The target is a response regulator transcription factor from Cephaloticoccus sp., possibly a single domain of it.

Target sequence: MLSFGSESKSVAAPATLAPTMSWRDFSASAAINAPLLEKLSPAEQAVALQLAQGLSNAEIARVLGKSKFTVKSQVSSILIKLGVASRTKLIVLLR

Starting minibinder: SIERQARDLIEALEESEDERPTFLFFLEILAELDEREARRFGRLFRRLKRRASRRTRRRIRRLLRRVRDFLDDDRDERLFRAFLRRAR

Modelled complex:
Amino acid sequence: MLSFGSESKSVAAPATLAPTMSWRDFSASAAINAPLLEKLSPAEQAVALQLAQGLSNAEIARVLGKSKFTVKSQVSSILIKLGVASRTKLIVLLR
Amino acid sequence: SIERQARDLIEALEESEDERPTFLFFLEILAELDEREARRFGRLFRRLKRRASRRTRRRIRRLLRRVRDFLDDDRDERLFRAFLRRAR
Repeated sequence: MLSFGSESKSVAAPATLAPTMSWRDFSASAAINAPLLEKLSPAEQAVALQLAQGLSNAEIARVLGKSKFTVKSQVSSILIKLGVASRTKLIVLLR
Repeated sequence: SIERQARDLIEALEESEDERPTFLFFLEILAELDEREARRFGRLFRRLKRRASRRTRRRIRRLLRRVRDFLDDDRDERLFRAFLRRAR
């Protein structure tokens, strides 16, 4: 998705300003990188939004009325579609 | 720096009434470390934890439990384990 690359760095902490974000700045940040969500199915979007808030698979399952197994599968699909290797990197990408 | 990240995390645990932003901040730190850095972060974290109040140590225990419940892939679990071996 090369047309998407122009915004790949706007999603995380500003990499070009790149000192580690202070705790206070981090706690004020709540934005989600909405363009990345367009790559996901509606069901995956719902999961990604909860994941970006730091919910575990069990918590997401409870909130969305799904099994924990289904949530785990959907998280795996999100990681693949967004090209990230792990849940923590996914949070960085989405915030 | 890793040193600043360790101090910022402890400060957040001491000052913040809301544990969710502190938890997300820890996840962001963990996302950026390699295994060697995770070990160093753990050593620094332990040093700061030893001087922390009982309340802050209780919040640390809750934080680490929540992180463990959140992690779900080999990379993150390996890095967190490397951190924990030093932070305890």

Every structure and binding effect described here is a computational prediction, not a measurement.

The first mutant carries Glu28→His, and compared with the starting design it is computed to be positive for binding. In the binder's second helix, Glu28 touches only the target's Val92, while histidine also reaches Phe26 and Arg95. A flat ring probably suits this largely nonpolar patch better than a carboxylate does. Binder Asp8 also picks up contacts with target Trp23, though Leu27 slips off target Thr88. This mutant becomes the working design.

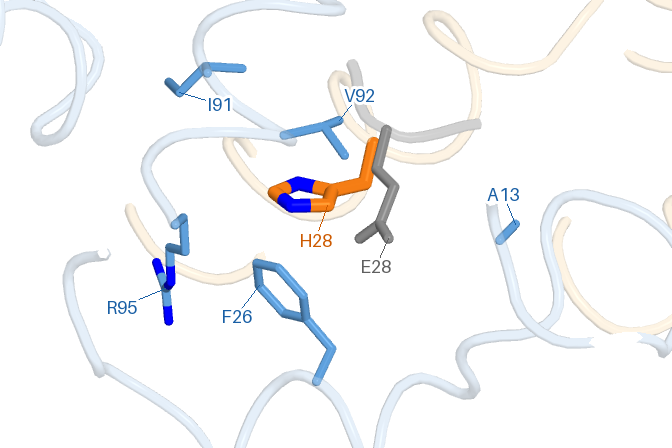
Glu28→His beside the target's Phe26, Ile91, Val92 and Arg95, with the old side chain in gray, the new one in orange and target residues in blue. Throughout, dashed lines are the polar contacts of just the one model drawn; a bond that most other predictions lack is treated as absent in the text.

After Arg4→Leu and Leu24→Asp, the binder is predicted to show a large loss in affinity relative to the working design. Arg4, in the first helix, only grazes the target's Thr20 and Ser22, while Leu24, in the second, rests against target Phe26. The mutant has no reliable modelled position on the target. Putting a charge against an aromatic ring is a plausible cause, but the mutations come together, so neither can take the blame alone.

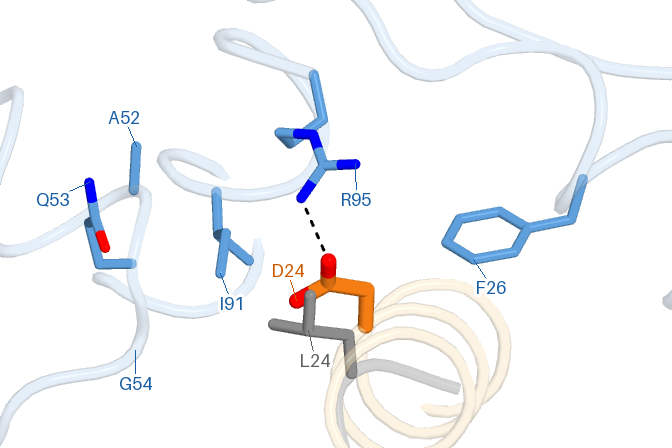
Leu24→Asp, shown with target Phe26, Gln53, Ile91 and Arg95.

Pro21→Leu, when compared with the working design, produces tighter predicted binding. Proline at this spot in the second helix touches the target's Trp23, and leucine extends that contact to Phe26 and Ser27. The added reach may help, as may replacing a residue that restricts the backbone. Elsewhere, binder Glu11 forms a salt bridge with target Arg24, and binder Leu24 meets target Gln53. Leu21 joins the working design.

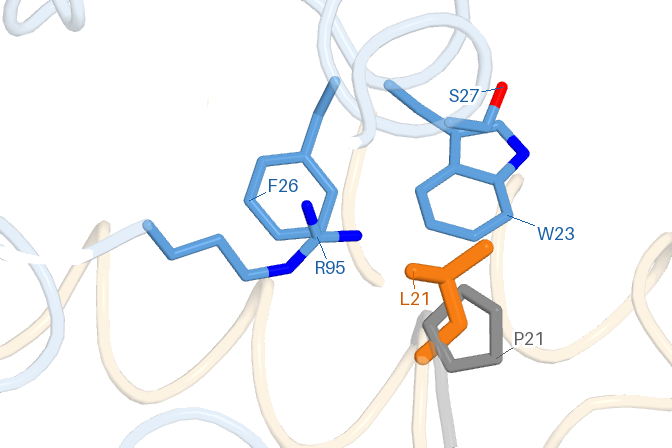
Pro21→Leu next to target Trp23, Phe26 and Ser27.

With Phe25→Asp, binding to the target is expected to be greatly reduced. Phe25 extends from the second helix to lie against the target's Ser22, Trp23 and Phe26, and with aspartate there, no dependable complex emerges. Aspartate lacks the broad nonpolar face of phenylalanine and is costly to pull out of water, which likely makes it a poor partner for these rings. Phe25 stays.

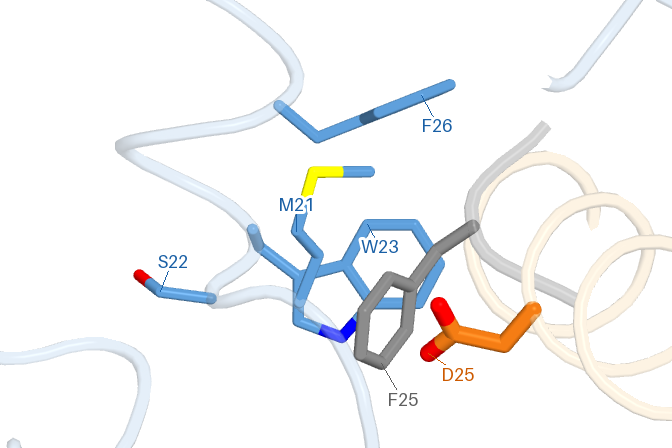
Phe25→Asp among target Met21, Ser22, Trp23 and Phe26.

Leu21→Asn is computed to be about flat for binding against the working design. Asparagine still touches the target's Trp23 and Phe26, and it trades the contact with Ser27 for a hydrogen bond to Arg95. That bond may offset the lost nonpolar surface, and the tie suggests that leucine's advantage over proline is not simply a matter of being hydrophobic. The working design keeps Leu21.

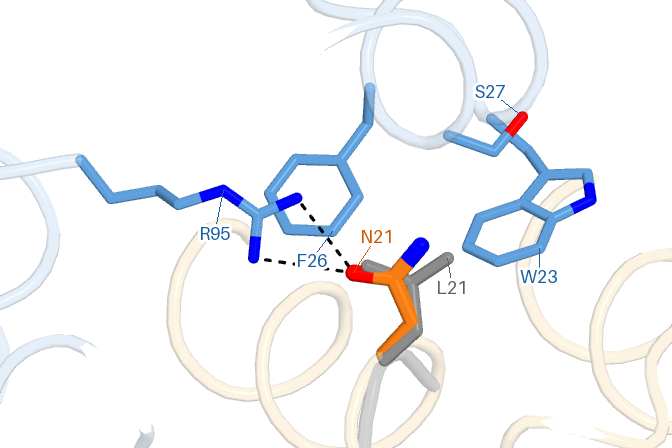
Leu21→Asn with target Trp23, Phe26, Ser27 and Arg95.

After Arg20→Ile and His28→Met, the modelled affinity falls far below that of the working design. Arg20, in the second helix, lightly brushes the target's Gln53, Gly54 and Leu55, whereas isoleucine skims only Gln53. His28 by now lies against target Phe26, Ile91, Val92 and Arg95. Methionine keeps Phe26 and finds Met21, but leaves the rest. That retreat could matter, though its cost cannot be separated from the change at position 20. Both are dropped.

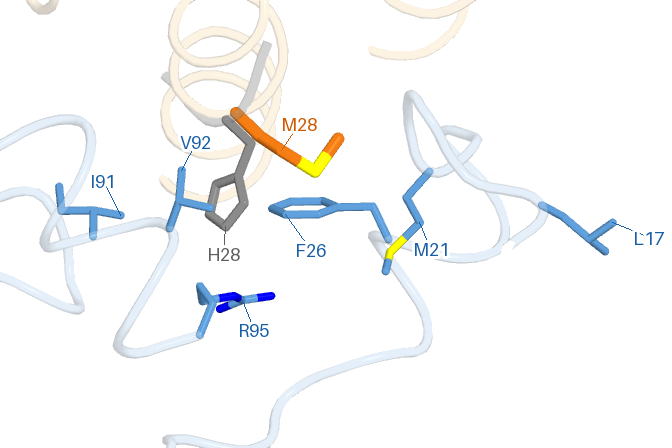
His28→Met near target Met21, Phe26, Ile91, Val92 and Arg95.

Arg20→Gln on its own produces looser predicted binding than the working design. Glutamine replaces arginine's glancing contacts with a hydrogen bond to the backbone of the target's Gln53, while binder Leu24 loses touch with that same residue. Arginine's length or charge may be useful here, but such light contacts do not clearly explain the result. A new hydrogen bond is evidently no guarantee of a better design, and Arg20 remains.

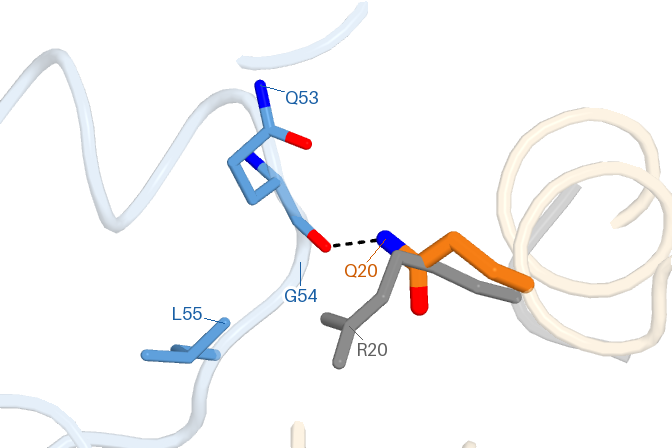
Arg20→Gln alongside target Gln53, Gly54 and Leu55.

Following Leu24→Ala, binding is predicted to be sharply reduced. Leucine spans the target's Phe26 and Gln53, but alanine's methyl group reaches only Phe26. Contacts shift farther away too: binder Phe70 leaves target Leu55 and binder Asp72 loses its hydrogen bond to target Asn57, while a few new contacts appear elsewhere. Leucine's bulk seems to fill a space that helps seat the whole binder, and it is retained.

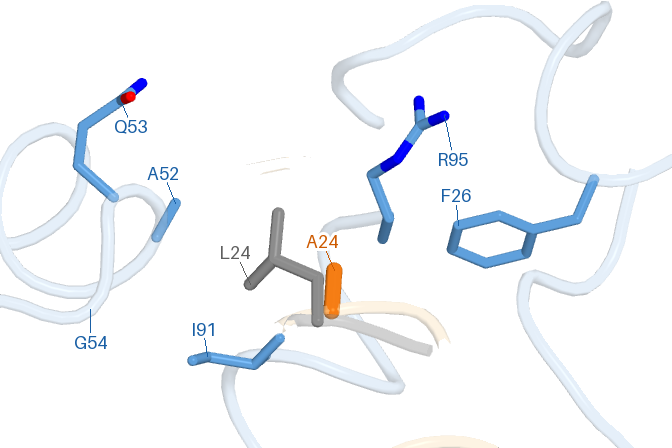
Leu24→Ala amid target Phe26, Ala52, Gln53 and Gly54.

Taken together, Glu11→Leu and Phe23→His are computed to be positive for binding against the working design. In the first helix, position 11 gives up its salt bridge with the target's Arg24 and settles against target Trp23, a natural partner for leucine. In the second helix, His23 keeps phenylalanine's contact with target Gly54 and adds a hydrogen bond to its backbone, which a phenyl ring cannot make. Either change or both could account for the gain, and both enter the working design.

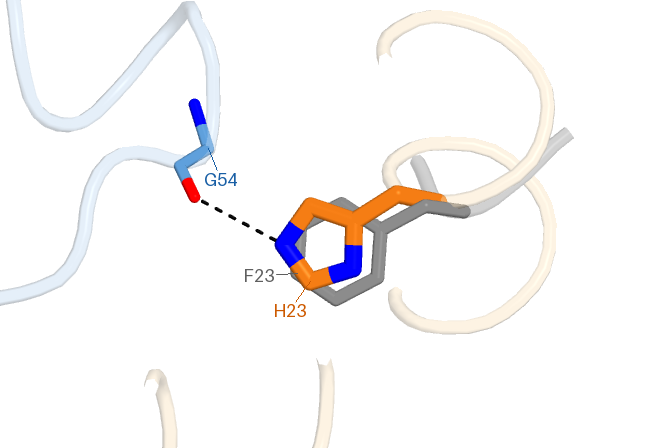
Phe23→His beside target Gly54.

After Phe70→Ser, the binder is expected to lose a great deal of affinity relative to the working design. Phe70, in the fourth helix, nestles among the target's Leu51, Gly54, Leu55, Arg87 and Ile91. Serine preserves only the hydrogen bond from the binder's backbone to Arg87, and binder Arg20, His23 and His28 each lose a contact as well. The ring appears to be an anchor in a mostly nonpolar pocket that serine is too small and polar to fill. Phe70 stays.

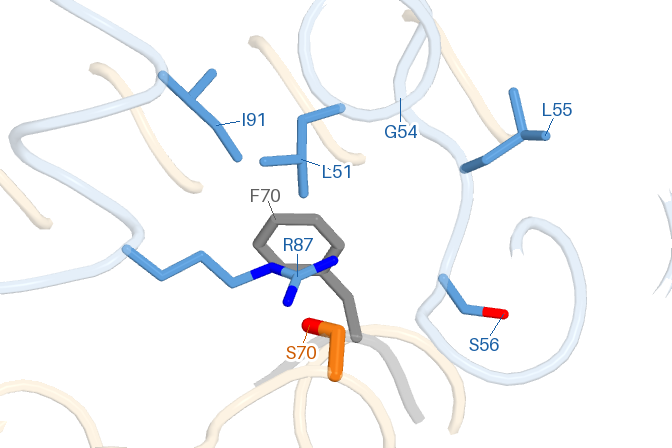
Phe70→Ser surrounded by target Leu51, Gly54, Leu55, Arg87 and Ile91.

Combining Leu24→Val with Asp72→Asn yields looser modelled binding than the working design. Valine is shorter than leucine but still touches the target's Phe26 and Gln53. In the loop after the binder's fourth helix, Asp72 forms a hydrogen bond with target Asn57 and a salt bridge with target Lys72. Neutral asparagine loses both and merely leans on Arg87. The missing charge is a reasonable suspect, although a poorer fit by valine may contribute. Neither mutation is kept.

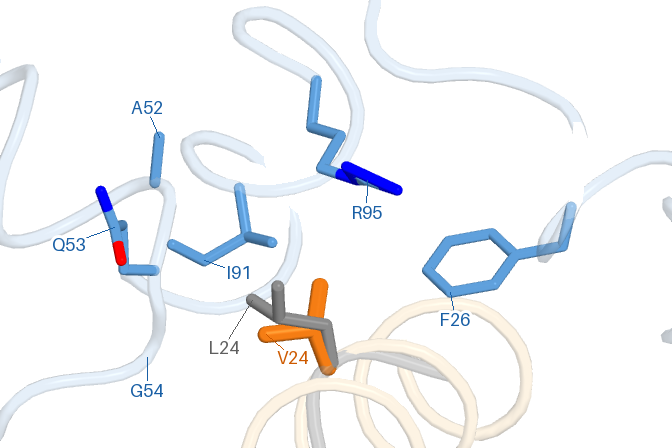
Leu24→Val with target Phe26, Ala52, Gln53 and Gly54.

With Phe70→Ile, the prediction is for much reduced binding. Isoleucine touches the target's Ser56 and Arg87 and keeps the backbone hydrogen bond, but it no longer reaches Leu51, Gly54, Leu55 or Ile91. Binder His23 also comes away from target Gly54. Being hydrophobic is apparently not enough in this pocket, since a short, branched side chain cannot match the reach and flat shape of the ring. The working design is unchanged.

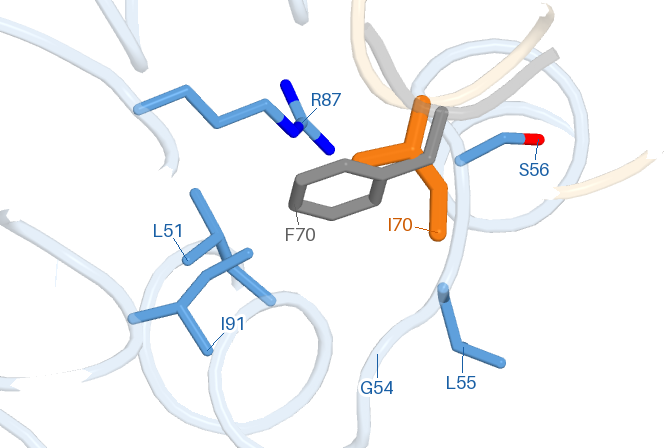
Phe70→Ile near target Leu51, Leu55, Ser56, Arg87 and Ile91.

The pair Leu11→Asp and Phe70→Tyr is computed to be negative for binding against the working design. Aspartate gives up leucine's contact with the target's Trp23 and finds no lasting partner. Tyrosine occupies much the same site as phenylalanine, but in this mutant it lacks the contact with target Leu51 and the backbone hydrogen bond to Arg87. Both positions lose something, so this mutant alone cannot divide the cost between them. It is set aside.

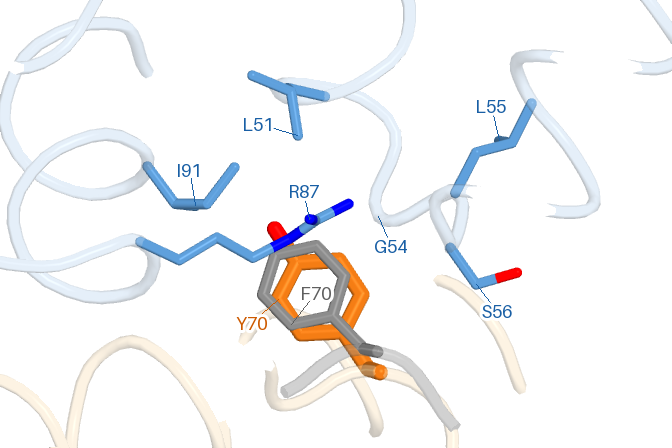
Phe70→Tyr among target Leu51, Gly54, Leu55, Arg87 and Ile91.

After His28→Arg and Arg75→Phe, the binder shows a steep predicted loss in affinity relative to the working design. Arginine at position 28 touches the target's Met21, Phe26 and Val92 but misses Ile91 and Arg95, whose positive charge may repel it. In the fifth helix, phenylalanine removes the like-charge pairing of Arg75 with target Lys89, yet makes no stable contact of its own. Any relief this brings is outweighed in the double mutant, and both mutations are discarded.

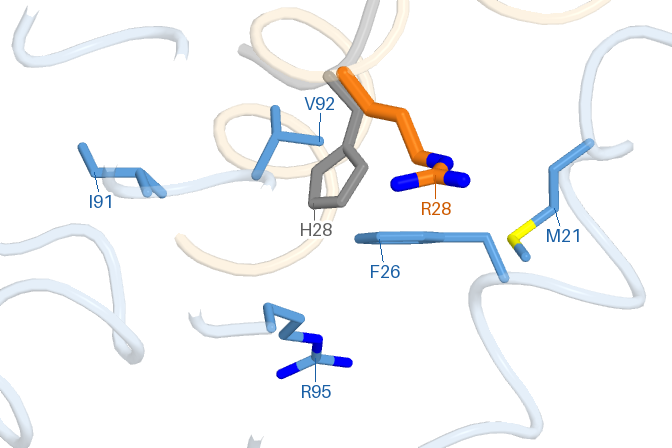
His28→Arg with target Met21, Phe26, Ile91, Val92 and Arg95.

Gln5→Lys, compared with the working design, gives roughly equivalent predicted binding. Gln5, early in the first helix, rests on the target's Thr20 and forms a hydrogen bond with it, while lysine only brushes Pro19 and Thr20. A bond to a target loop at the edge of the interface may be worth little, because water can readily take its place. Gln5 is left as it is.

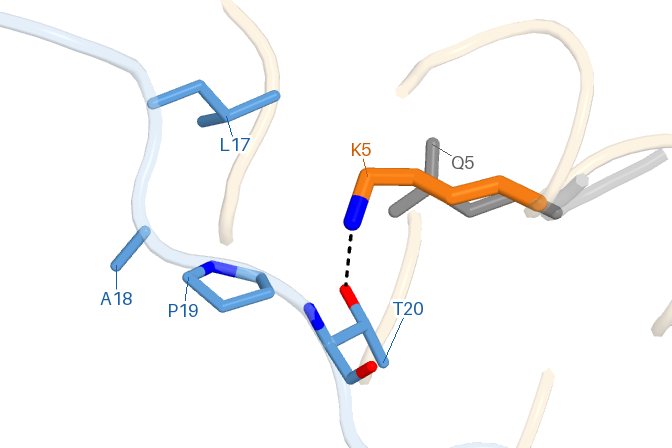
Gln5→Lys near target Ala18, Pro19 and Thr20.

Binding after His28→Ile is modelled as reduced. Isoleucine keeps the contacts with the target's Phe26, Ile91 and Val92 but not with Arg95. The binder's loop also rearranges, with Asp72 losing its partners as Asp73 takes over target Lys72 and Asp74 engages target Arg87. Of the residues tried at position 28, only histidine touches Arg95, which hints that its polar ring suits a spot where nonpolar surface meets a charge. His28 stays.

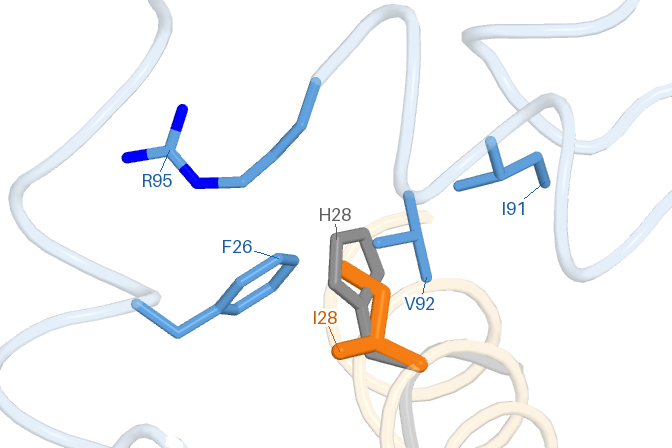
His28→Ile beside target Phe26, Ile91, Val92 and Arg95.

Gln5→Leu is computed to be essentially flat for binding against the working design. Leucine gives up the hydrogen bond to the target's Thr20 and just grazes Pro19 and Met21. With a charged and a nonpolar replacement both making little difference, position 5 looks tolerant. The working design retains glutamine.

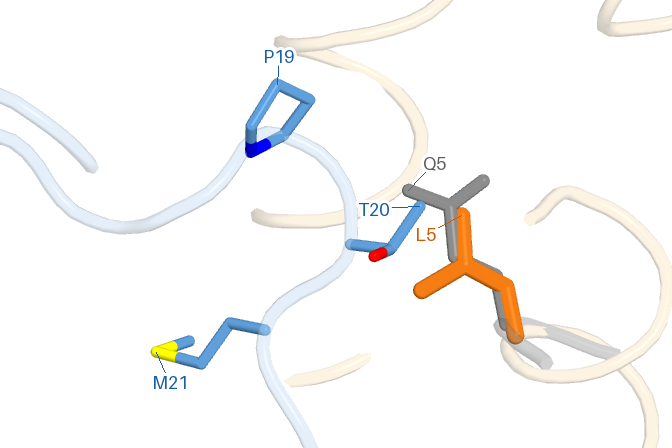
Gln5→Leu next to target Pro19, Thr20 and Met21.

After Glu15→Arg, the binder is expected to be about level in affinity with the working design. Glu15, late in the first helix, forms a hydrogen bond with the target's Trp23, whereas arginine has no steady partner. Binder Leu11 and Ser16 also leave Trp23, but Glu17 moves onto it and Gln5 bonds to the backbone of target Met21. These exchanges may cancel out, suggesting some freedom in how the binder surrounds the tryptophan. Glu15 is kept.

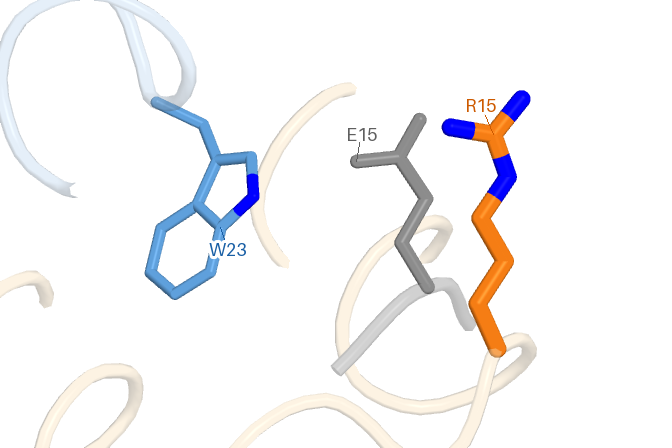
Glu15→Arg beside target Trp23.

Phe70→Tyr alone, when compared with the working design, produces looser predicted binding. Tyrosine keeps all of phenylalanine's contacts this time and adds a hydrogen bond to the backbone of the target's Leu51, so the contacts do not account for the decline. Perhaps burying the hydroxyl costs more than the bond repays, or it crowds a snug pocket. The earlier double mutant therefore need not owe its loss to Asp11. Phe70 remains.

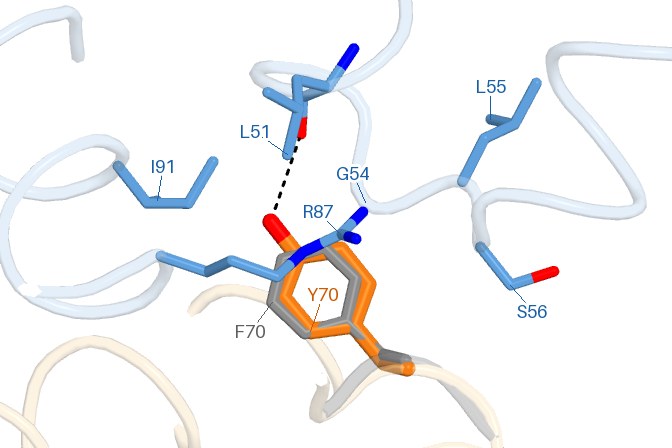
Phe70→Tyr with target Leu51, Gly54, Leu55, Arg87 and Ile91.

The best design overall carries Glu11→Leu, Pro21→Leu, Phe23→His and Glu28→His. It has a confidently modelled interface and is predicted to bind far better than the starting design.

Final sequence: SIERQARDLILALEESEDERLTHLFFLHILAELDEREARRFGRLFRRLKRRASRRTRRRIRRLLRRVRDFLDDDRDERLFRAFLRRAR

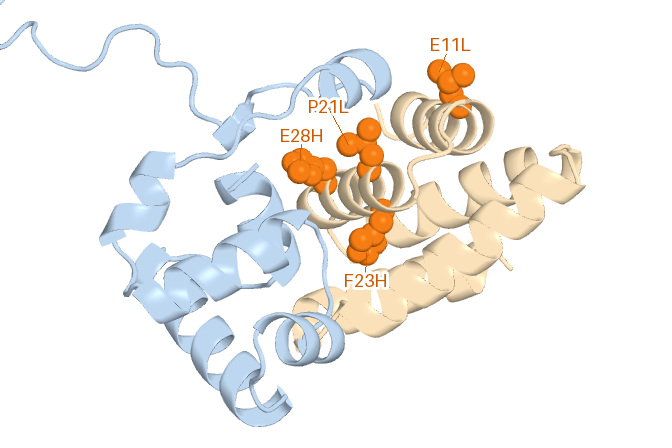
The whole final complex, with the target in pale blue, the binder in pale orange and the side chains that differ from the start as orange spheres.

For this target, the predictions favor a binder built around well-fitted nonpolar side chains. Binder position 70 wants phenylalanine in the pocket formed by the target's Leu51, Gly54, Leu55, Arg87 and Ile91. Serine and isoleucine fall far short, and even tyrosine is a step down. Phe25 should cover target Trp23 and Phe26, with Leu24 spanning target Phe26 and Gln53. Avoid shrinking position 24 to alanine or putting aspartate in this nonpolar core.

Around that core, the predictions favor histidine at position 28, reaching from target Phe26 to Arg95, and leucine or asparagine over proline at 21. Arginine is preferred to glutamine at 20. Leu11 against target Trp23 and His23 bonded to target Gly54 are supported as a pair. Binder Asp72, facing target Asn57 and Lys72, seems worth keeping acidic, although it was never changed alone. Positions 5 and 15 leave room for variation. Above all, avoid giving up a close fit in the core, and do not count on an extra hydrogen bond to improve a design.